The target was a GyrI-like small molecule binding domain-containing protein from Pseudonocardiaceae.

Target sequence: MNQPSQRPDSEDGDRLVRAELAVFADDWTITVRDAAAPFDGTARPWIQALLRDFVAAQDGAIGITTARPVNVPLTIEVRSHEPAGDDLERWDHVVETGLHTPTGRLITSPFPRRDNDPTTVTVPPGHYAARVHHAGLGTMSADGLDGDDRYYLLLWPDTPRPTRVLKRYPHSIGG

Starting binder sequence: FREGLRNNSPVKVITILSKQFDELAFDEEDAEDVLETLDSVDEEKLSPGVREMYRELKAKTEKHLAELRQ

Computed backbone of the complex, before any changes:
Amino acid sequence: MNQPSQRPDSEDGDRLVRAELAVFADDWTITVRDAAAPFDGTARPWIQALLRDFVAAQDGAIGITTARPVNVPLTIEVRSHEPAGDDLERWDHVVETGLHTPTGRLITSPFPRRDNDPTTVTVPPGHYAARVHHAGLGTMSADGLDGDDRYYLLLWPDTPRPTRVLKRYPHSIGG
Amino acid sequence: FREGLRNNSPVKVITILSKQFDELAFDEEDAEDVLETLDSVDEEKLSPGVREMYRELKAKTEKHLAELRQ
């Protein structure tokens, strides 16, 4: 009798999308925005939030402060439900916010190319709670250009949330 | 604002504030915080390019602060 494989773990069954990207952090910032969002990366509240909280939000866009102004690893993951528990110990800095993506097309490149941009991620359209995670922030070289810093954007369907720092990195970022 | 300036490297702060100076539209408190931050920086340890941005940012901020206090 041929039995089918066991069902995947509940965490694996919870994941709807996972994209592992290398994104250029122009001016120490990754932007993740809905393809139709009007976006203003020069707005004072946006820049102040990036400096203070390392995460900024506008309608249809999230900005993420990075430690290096180079290509950095970004993981975008969409889950069907809010993750159980807060495992803040594994991360250096964690911020909760929200994202509305009416098109479900997330653009992560600061310079969209004309063809086949590998930094575009398709997700179910809708409203999301978002949790941004920073790791490896203490691994920077003295000139601030080399390091093992990593960035994880976790999304789940929910009412968008105001930006709130859940864990604050106690040192300077970047440099 | 002050907290944000302290939480970022001097090179980043100088670069971002120089590029976005007009858009940030500092009020008096912002300008004072920027100048305090720049005063803590050892100018001679900056690369030549960053040092030029440092000098320009400091001068612009001093002028702007003076204009706000009139």
């Amino acid at each position: 009798m041929n039995q089918p494989s066991q069902r995947p773990d509940s965490e694996d069954g919870d994941r709807l999308v996972r994209a592992e990207l290398a994104v250029f952090a122009d001016d120490w910032t990754i932007t993740v925005r809905d393809a139709a969002a009007p976006f203003d990366g020069t707005a004072r509240p946006w820049i102040q939030a990036l400096l203070r909280d390392f995460v900024a939000a506008q309608d249809g866009a999230i900005g993420i402060t990075t430690a290096r102004p180079v290509n950095v690893p970004l993981t975008i993951e969409v889950r069907s439900h809010e993750p159980a528990g807060d495992d803040l110990e594994r991360w250096d800095h964690v911020v909760e916010t929200g994202l509305h993506t009416p098109t479900g097309r997330l653009i992560t490149s600061p310079f969209p190319r004309r063809d086949n941009d590998p930094t575009t991620v398709t997700v179910p359209p809708g409203h999301y709670a978002a949790r941004v995670h920073h790791a490896g922030l203490g691994t920077m070289s003295a000139d601030g250009l080399d390091g093992d810093d990593r960035y994880y954007l976790l999304l789940w369907p929910d009412t968008p949330r105001p930006t709130r720092v859940l864990k604050r990195y106690p040192h300077s970022i970047g440099g | 604002f002050r907290e944000g300036l302290r939480n970022n490297s001097p090179v980043k702060v100088i670069t971002i504030l120089s590029k976005q100076f007009d858009e940030l539209a500092f009020d008096e408190e912002d300008a004072e915080d920027v100048l305090e931050t720049l005063d803590s920086v050892d100018e001679e340890k900056l690369s030549p390019g960053v040092r030029e941005m440092y000098r320009e940012l400091k001068a612009k901020t001093e002028k702007h602060l003076a204009e706000l206090r009139q």

All structures and changes in binding described here were predicted by computation, and none was observed experimentally.

## Mutant 1: Ile16Phe

Ile16Phe was expected to be a weaker binder than the reference, the best design so far, which at this point was the starting binder. Ile16, in the binder's second helix, had packed against target Asp27. The mutant could not be placed reliably on the target, perhaps because the ring was too bulky.

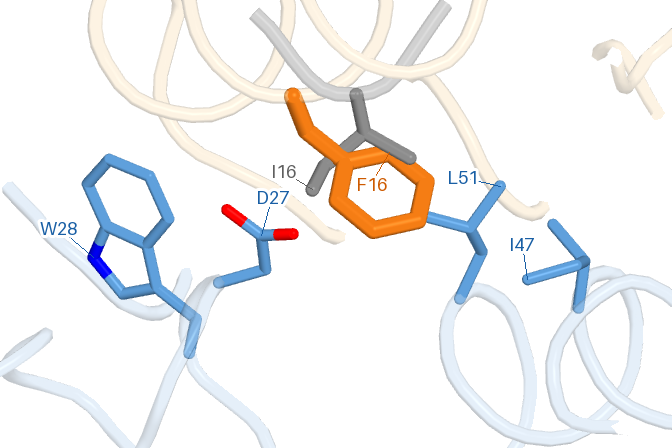
Ile16Phe near target Asp27, Trp28, Ile47 and Leu51, with the old side chain gray, the new one orange and target residues blue. These views use one predicted model apiece and draw its polar contacts as dashes; the text goes by what most predictions agree on, which may be fewer bonds.

## Mutant 2: Glu3Ser + Asp30Ala

Glu3Ser + Asp30Ala was expected to bind about as well as the reference, which was retained. Binder Glu3 in the first helix and Asp30 in the third had formed salt bridges with target Arg168 and Arg44, respectively. Ser3 made no lasting contact and Ala30 only grazed that Arg44, suggesting that these bridges contributed little.

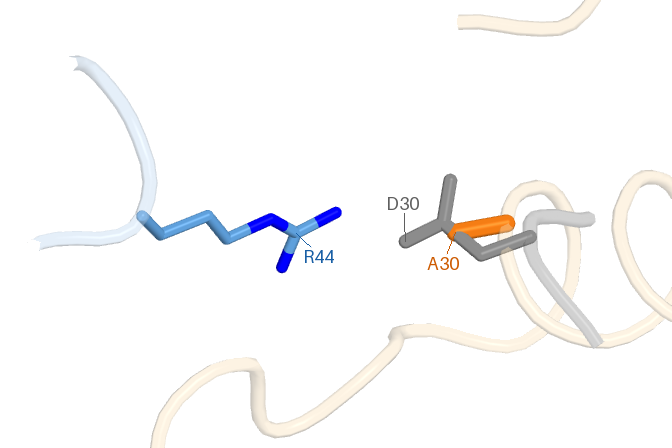
Asp30Ala beside target Arg44.

## Mutant 3: Phe1Ser

With Phe1Ser, a weaker binder was expected. The binder's N-terminal ring had rested against target Gln48, a surface that serine was probably too small to cover. The mutant's position on the target was uncertain.

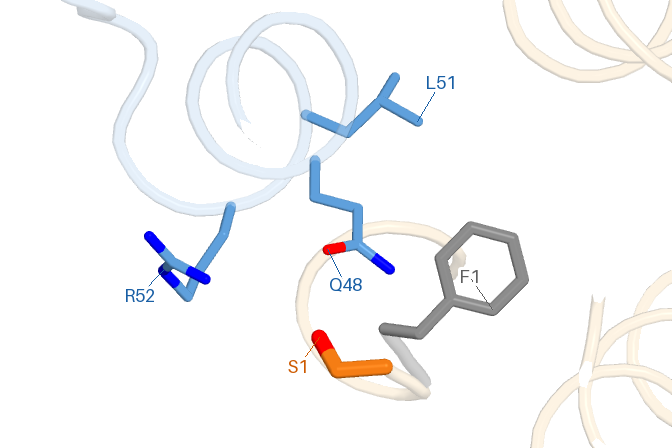
Phe1Ser near target Gln48, Leu51 and Arg52.

## Mutant 4: Glu23Arg

Glu23Arg left the expected binding essentially unchanged and was not adopted. Both side chains packed on target Thr42 from the second helix, so the contact seemed indifferent to the sign of the charge.

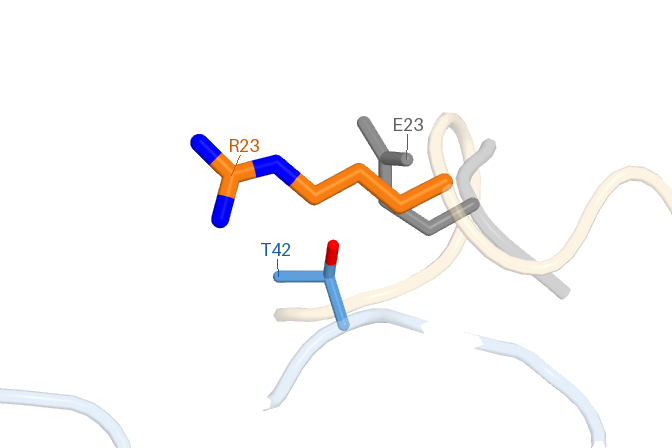
Glu23Arg beside target Thr42.

## Mutant 5: Lys12Phe

Lys12Phe was expected to be a weaker binder. Lys12, in the second helix, had lain against target Trp28. Although aromatic rings often pack well together, no dependable binding arrangement emerged, and this ring may have been the wrong shape for the space.

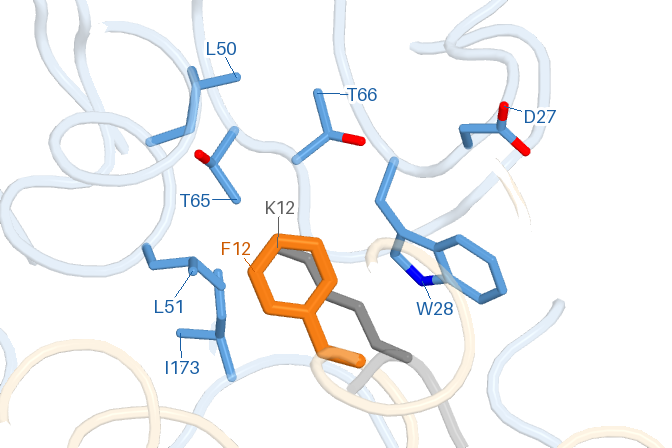
Lys12Phe among target residues including Trp28, Leu51 and Ile173.

## Mutant 6: Ile16Ala

A much weaker binder was expected from Ile16Ala. Alanine removed most of the side chain that had packed on target Asp27, and the complex could not be modelled with confidence. Together with Ile16Phe, this suggested a site that needed filling but had limited room.

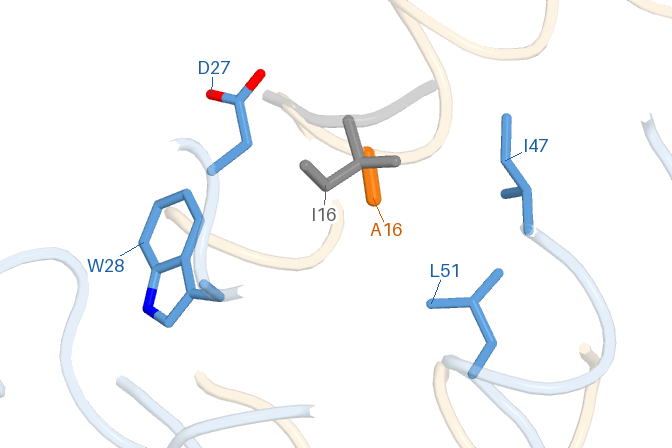
Ile16Ala, overlaid on the reference pose, near target Asp27, Trp28, Ile47 and Leu51.

## Mutant 7: Arg6Leu + Leu24Ile

Arg6Leu + Leu24Ile was expected to be a far weaker binder. Binder Arg6, in the first helix, had made a backbone hydrogen bond to target Ser172. Binder Leu24, in the second, had made one to target Arg44 while packing on that residue and target Ile47. The mutant had no reliable placement, and either edit could have been responsible.

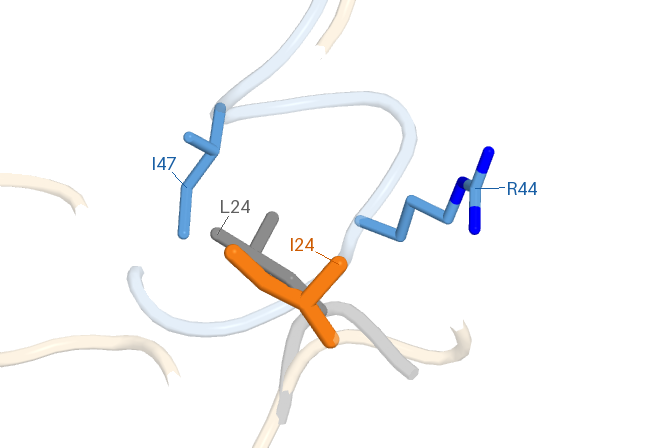
Leu24Ile, overlaid on the reference pose, beside target Arg44 and Ile47.

## Mutant 8: Gly4Lys

Gly4Lys gave what was expected to be a much weaker binder. Gly4, in the first helix, had only brushed target Leu51 and Arg52. How the mutant would sit was unclear, but glycine may have allowed a close approach that a long, charged side chain obstructed.

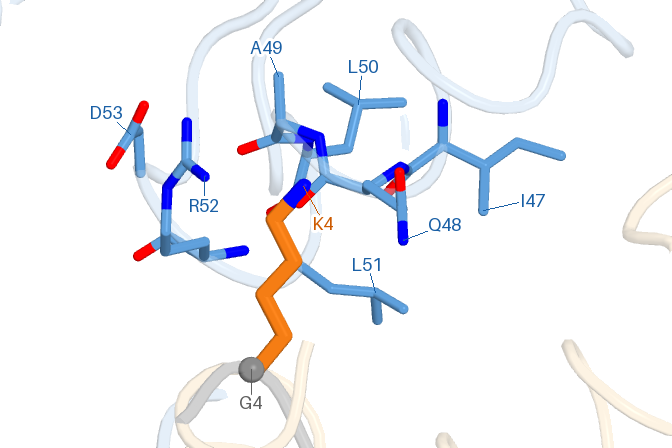
Gly4Lys, overlaid on the reference pose, near target residues Ile47 to Asp53.

## Mutant 9: Phe1His + Asn8Trp

For Phe1His + Asn8Trp, the expectation was a far weaker binder. Binder Phe1 had packed on target Gln48, while Asn8, in the loop after the first helix, had packed on target Leu51 and hydrogen-bonded to its backbone. No trustworthy complex was obtained. Tryptophan may have crowded the loop, but its effect could not be separated from that of histidine.

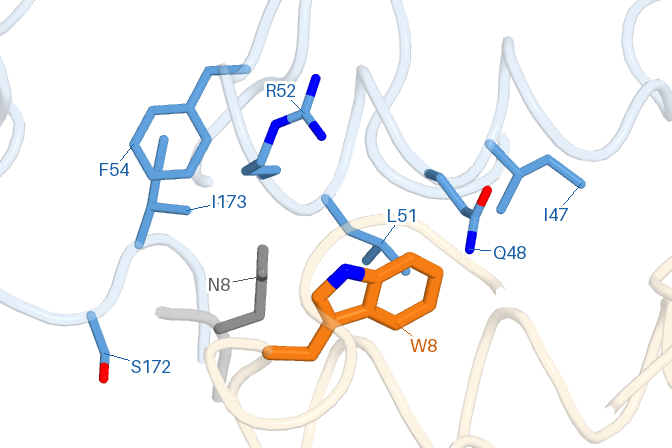
Asn8Trp, overlaid on the reference pose, among target residues including Leu51, Phe54 and Ile173.

## Mutant 10: Arg6Lys + Phe26Gln

Arg6Lys + Phe26Gln was expected to be a stronger binder and became the reference. Lys6 kept the backbone hydrogen bond to target Ser172, and loop residue Gln26, like the phenylalanine before it, only skimmed target Arg44. Binder Glu23 gained packing and a backbone hydrogen bond with that arginine, while binder Leu24 and Ala25 lost their contacts with it. These shifts did not clearly explain the gain, and neither edit was tested alone.

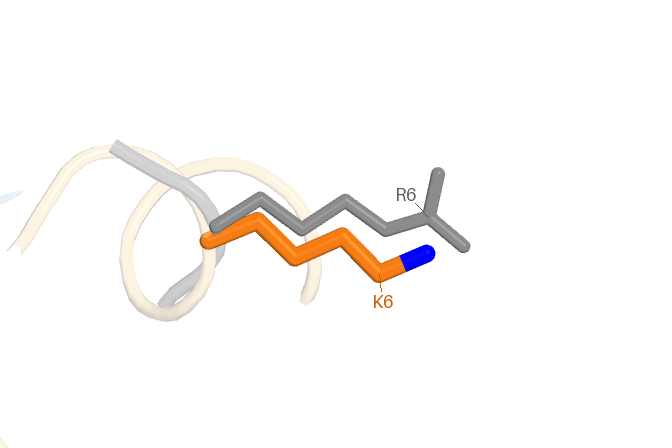
Arg6Lys, with no target residue close enough to be drawn.

## Mutant 11: Gln20Phe

From Gln20Phe, a stronger binder was expected, and the edit was carried forward. In the reference, Gln20 of the second helix had packed on target Ile47. Phenylalanine reached both Ile47 and Thr42 of the target, probably covering their nonpolar surfaces better than an amide could. Binder Gln26 also gained a hydrogen bond to target Arg44, while binder Glu23 lost its packing and hydrogen bond there.

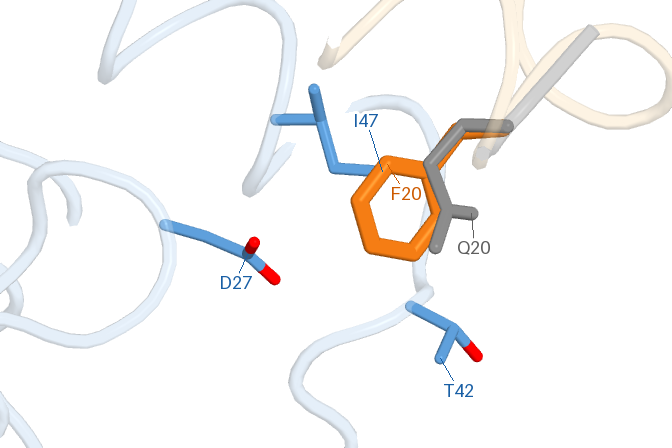
Gln20Phe near target Asp27, Thr42 and Ile47.

## Mutant 12: Phe20Tyr

Phe20Tyr was expected to be a weaker binder than the new reference. Tyrosine preserved the packing on target Thr42 and Ile47 and added a hydrogen bond to target Asp27, but the bond from binder Gln26 to target Arg44 disappeared. The new bond may not have repaid the cost of stripping water from the hydroxyl.

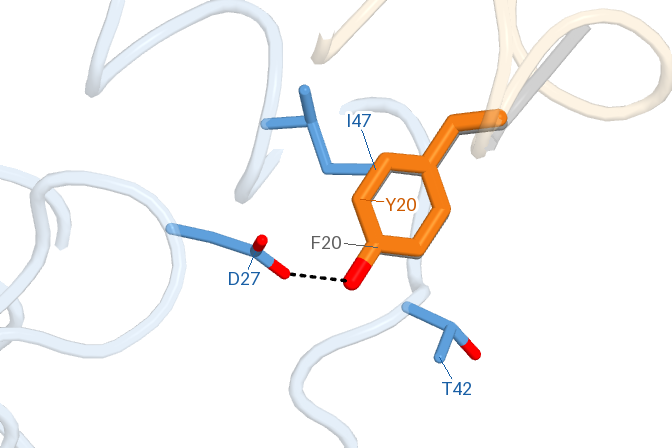
Phe20Tyr near target Asp27, Thr42 and Ile47.

## Mutant 13: Lys12Ile

With Lys12Ile, the mutant was expected to be a stronger binder, and it replaced the reference. Isoleucine kept lysine's packing on target Trp28 and also reached target Ile173. In addition, binder Asn7 gained a hydrogen bond to the backbone of target Arg52, and binder Ser9 packed on target Gly174. Given the earlier result with phenylalanine, this site appeared to suit a compact hydrophobic side chain.

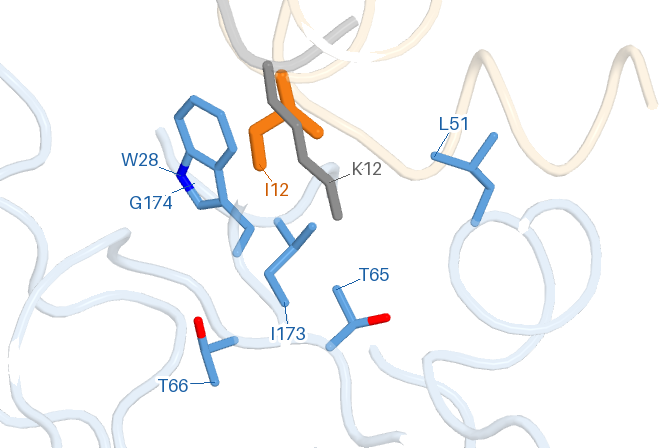
Lys12Ile among target residues including Trp28, Ile173 and Gly174.

## Mutant 14: Leu5Gly + Phe20Ile

A far weaker binder was expected from Leu5Gly + Phe20Ile. Binder Leu5 had made only slight contact with target Leu51, whereas Phe20 had covered target Thr42 and Ile47. The mutant's binding arrangement was unresolved. Glycine could have destabilized the first helix, isoleucine could have lacked the ring's reach, or both.

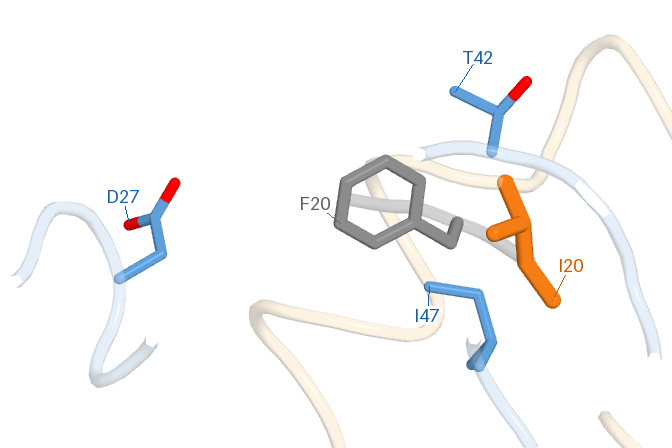
Phe20Ile near target Asp27, Thr42 and Ile47.

## Mutant 15: Asp30Tyr

Asp30Tyr was expected to be a much weaker binder. Packing replaced the salt bridge to target Arg44, and binder Glu23 and Leu24 lost backbone hydrogen bonds with that arginine. New contacts, including binder Phe1 with target Arg44 and binder Asn7 with the backbone of target Leu51, did not compensate. Because alanine had been tolerated here in mutant 2, disturbance by the bulky ring seemed a likelier cause than the lost charge alone.

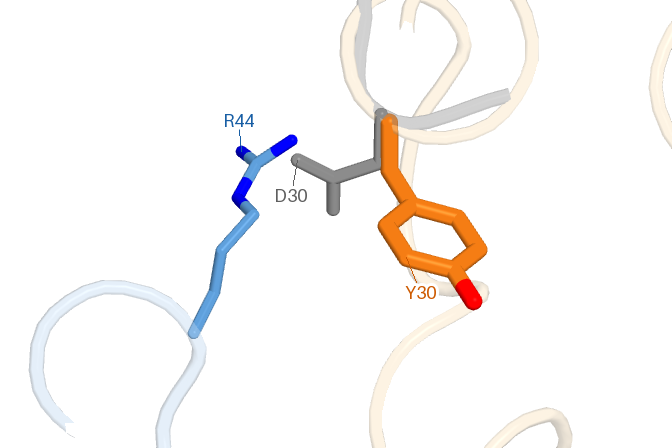
Asp30Tyr beside target Arg44, with the reference binder overlaid on the mutant's pose.

## Mutant 16: Asn8Leu

For Asn8Leu, a far weaker binder was expected. Leucine packed on target Leu51, Phe54 and Ile173 but could not reproduce asparagine's hydrogen bond to the Leu51 backbone. Binder Ile16 gained contact with target Leu51, yet binder Asn7, Ile12 and Glu23 lost their respective contacts with target Arg52, Ile173 and Arg44. The asparagine's bond had probably helped to position the wider interface.

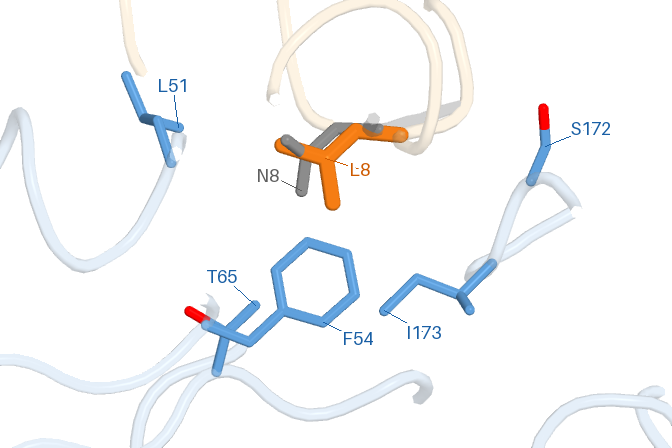
Asn8Leu among target residues including Leu51, Phe54 and Ile173.

## Mutant 17: Ile16Val + Phe20Glu

Ile16Val + Phe20Glu was expected to be a much weaker binder. Valine shortened the side chain that had packed on target Asp27, and glutamate put a charge where the ring had met target Thr42 and Ile47. The mutant could not be positioned with any certainty, and the two effects could not be told apart.

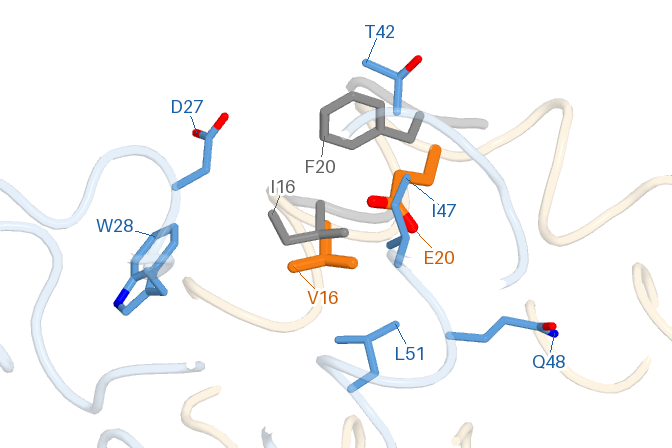
Ile16Val + Phe20Glu, overlaid on the reference pose, near target residues including Asp27, Thr42 and Ile47.

## The final design

The best design was mutant 13, which carried Arg6Lys + Lys12Ile + Gln20Phe + Phe26Gln. It was expected to be a far stronger binder than the starting design, and its interface was predicted with confidence.

Final binder sequence: FREGLKNNSPVIVITILSKFFDELAQDEEDAEDVLETLDSVDEEKLSPGVREMYRELKAKTEKHLAELRQ

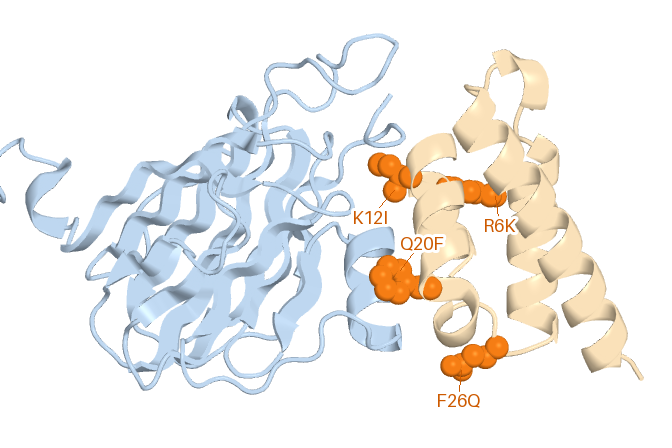
The whole final complex, with the target pale blue, the binder pale orange and the side chains that differ from the start shown as orange spheres.

## What the target favored

The predictions favored closely fitted hydrophobic side chains along the binder's second helix: isoleucine at 12 against target Trp28 and Ile173, isoleucine at 16 against target Asp27, and phenylalanine at 20 across target Thr42 and Ile47. Near the N terminus, they favored Phe1 on target Gln48, glycine at 4, and Asn8 bonded to the backbone of target Leu51. Lys6 and Gln26 were favored as a pair.

Backbone hydrogen bonds from binder Asn7 and Ser9 to target Ile173, and from binder Glu23 and Leu24 to target Arg44, also supported the modelled interface, as did a salt bridge from binder Lys19 to target Asp27. The charges at binder positions 3, 23 and 30 appeared to matter less.

Among single edits to the binder, the predictions disfavored aromatic rings at 12, 16 and 30, small side chains at 1 and 16, lysine at 4, a hydroxyl on the ring at 20, and leucine at 8. Added packing or an extra hydrogen bond did not ensure stronger predicted binding when established contacts were lost with it.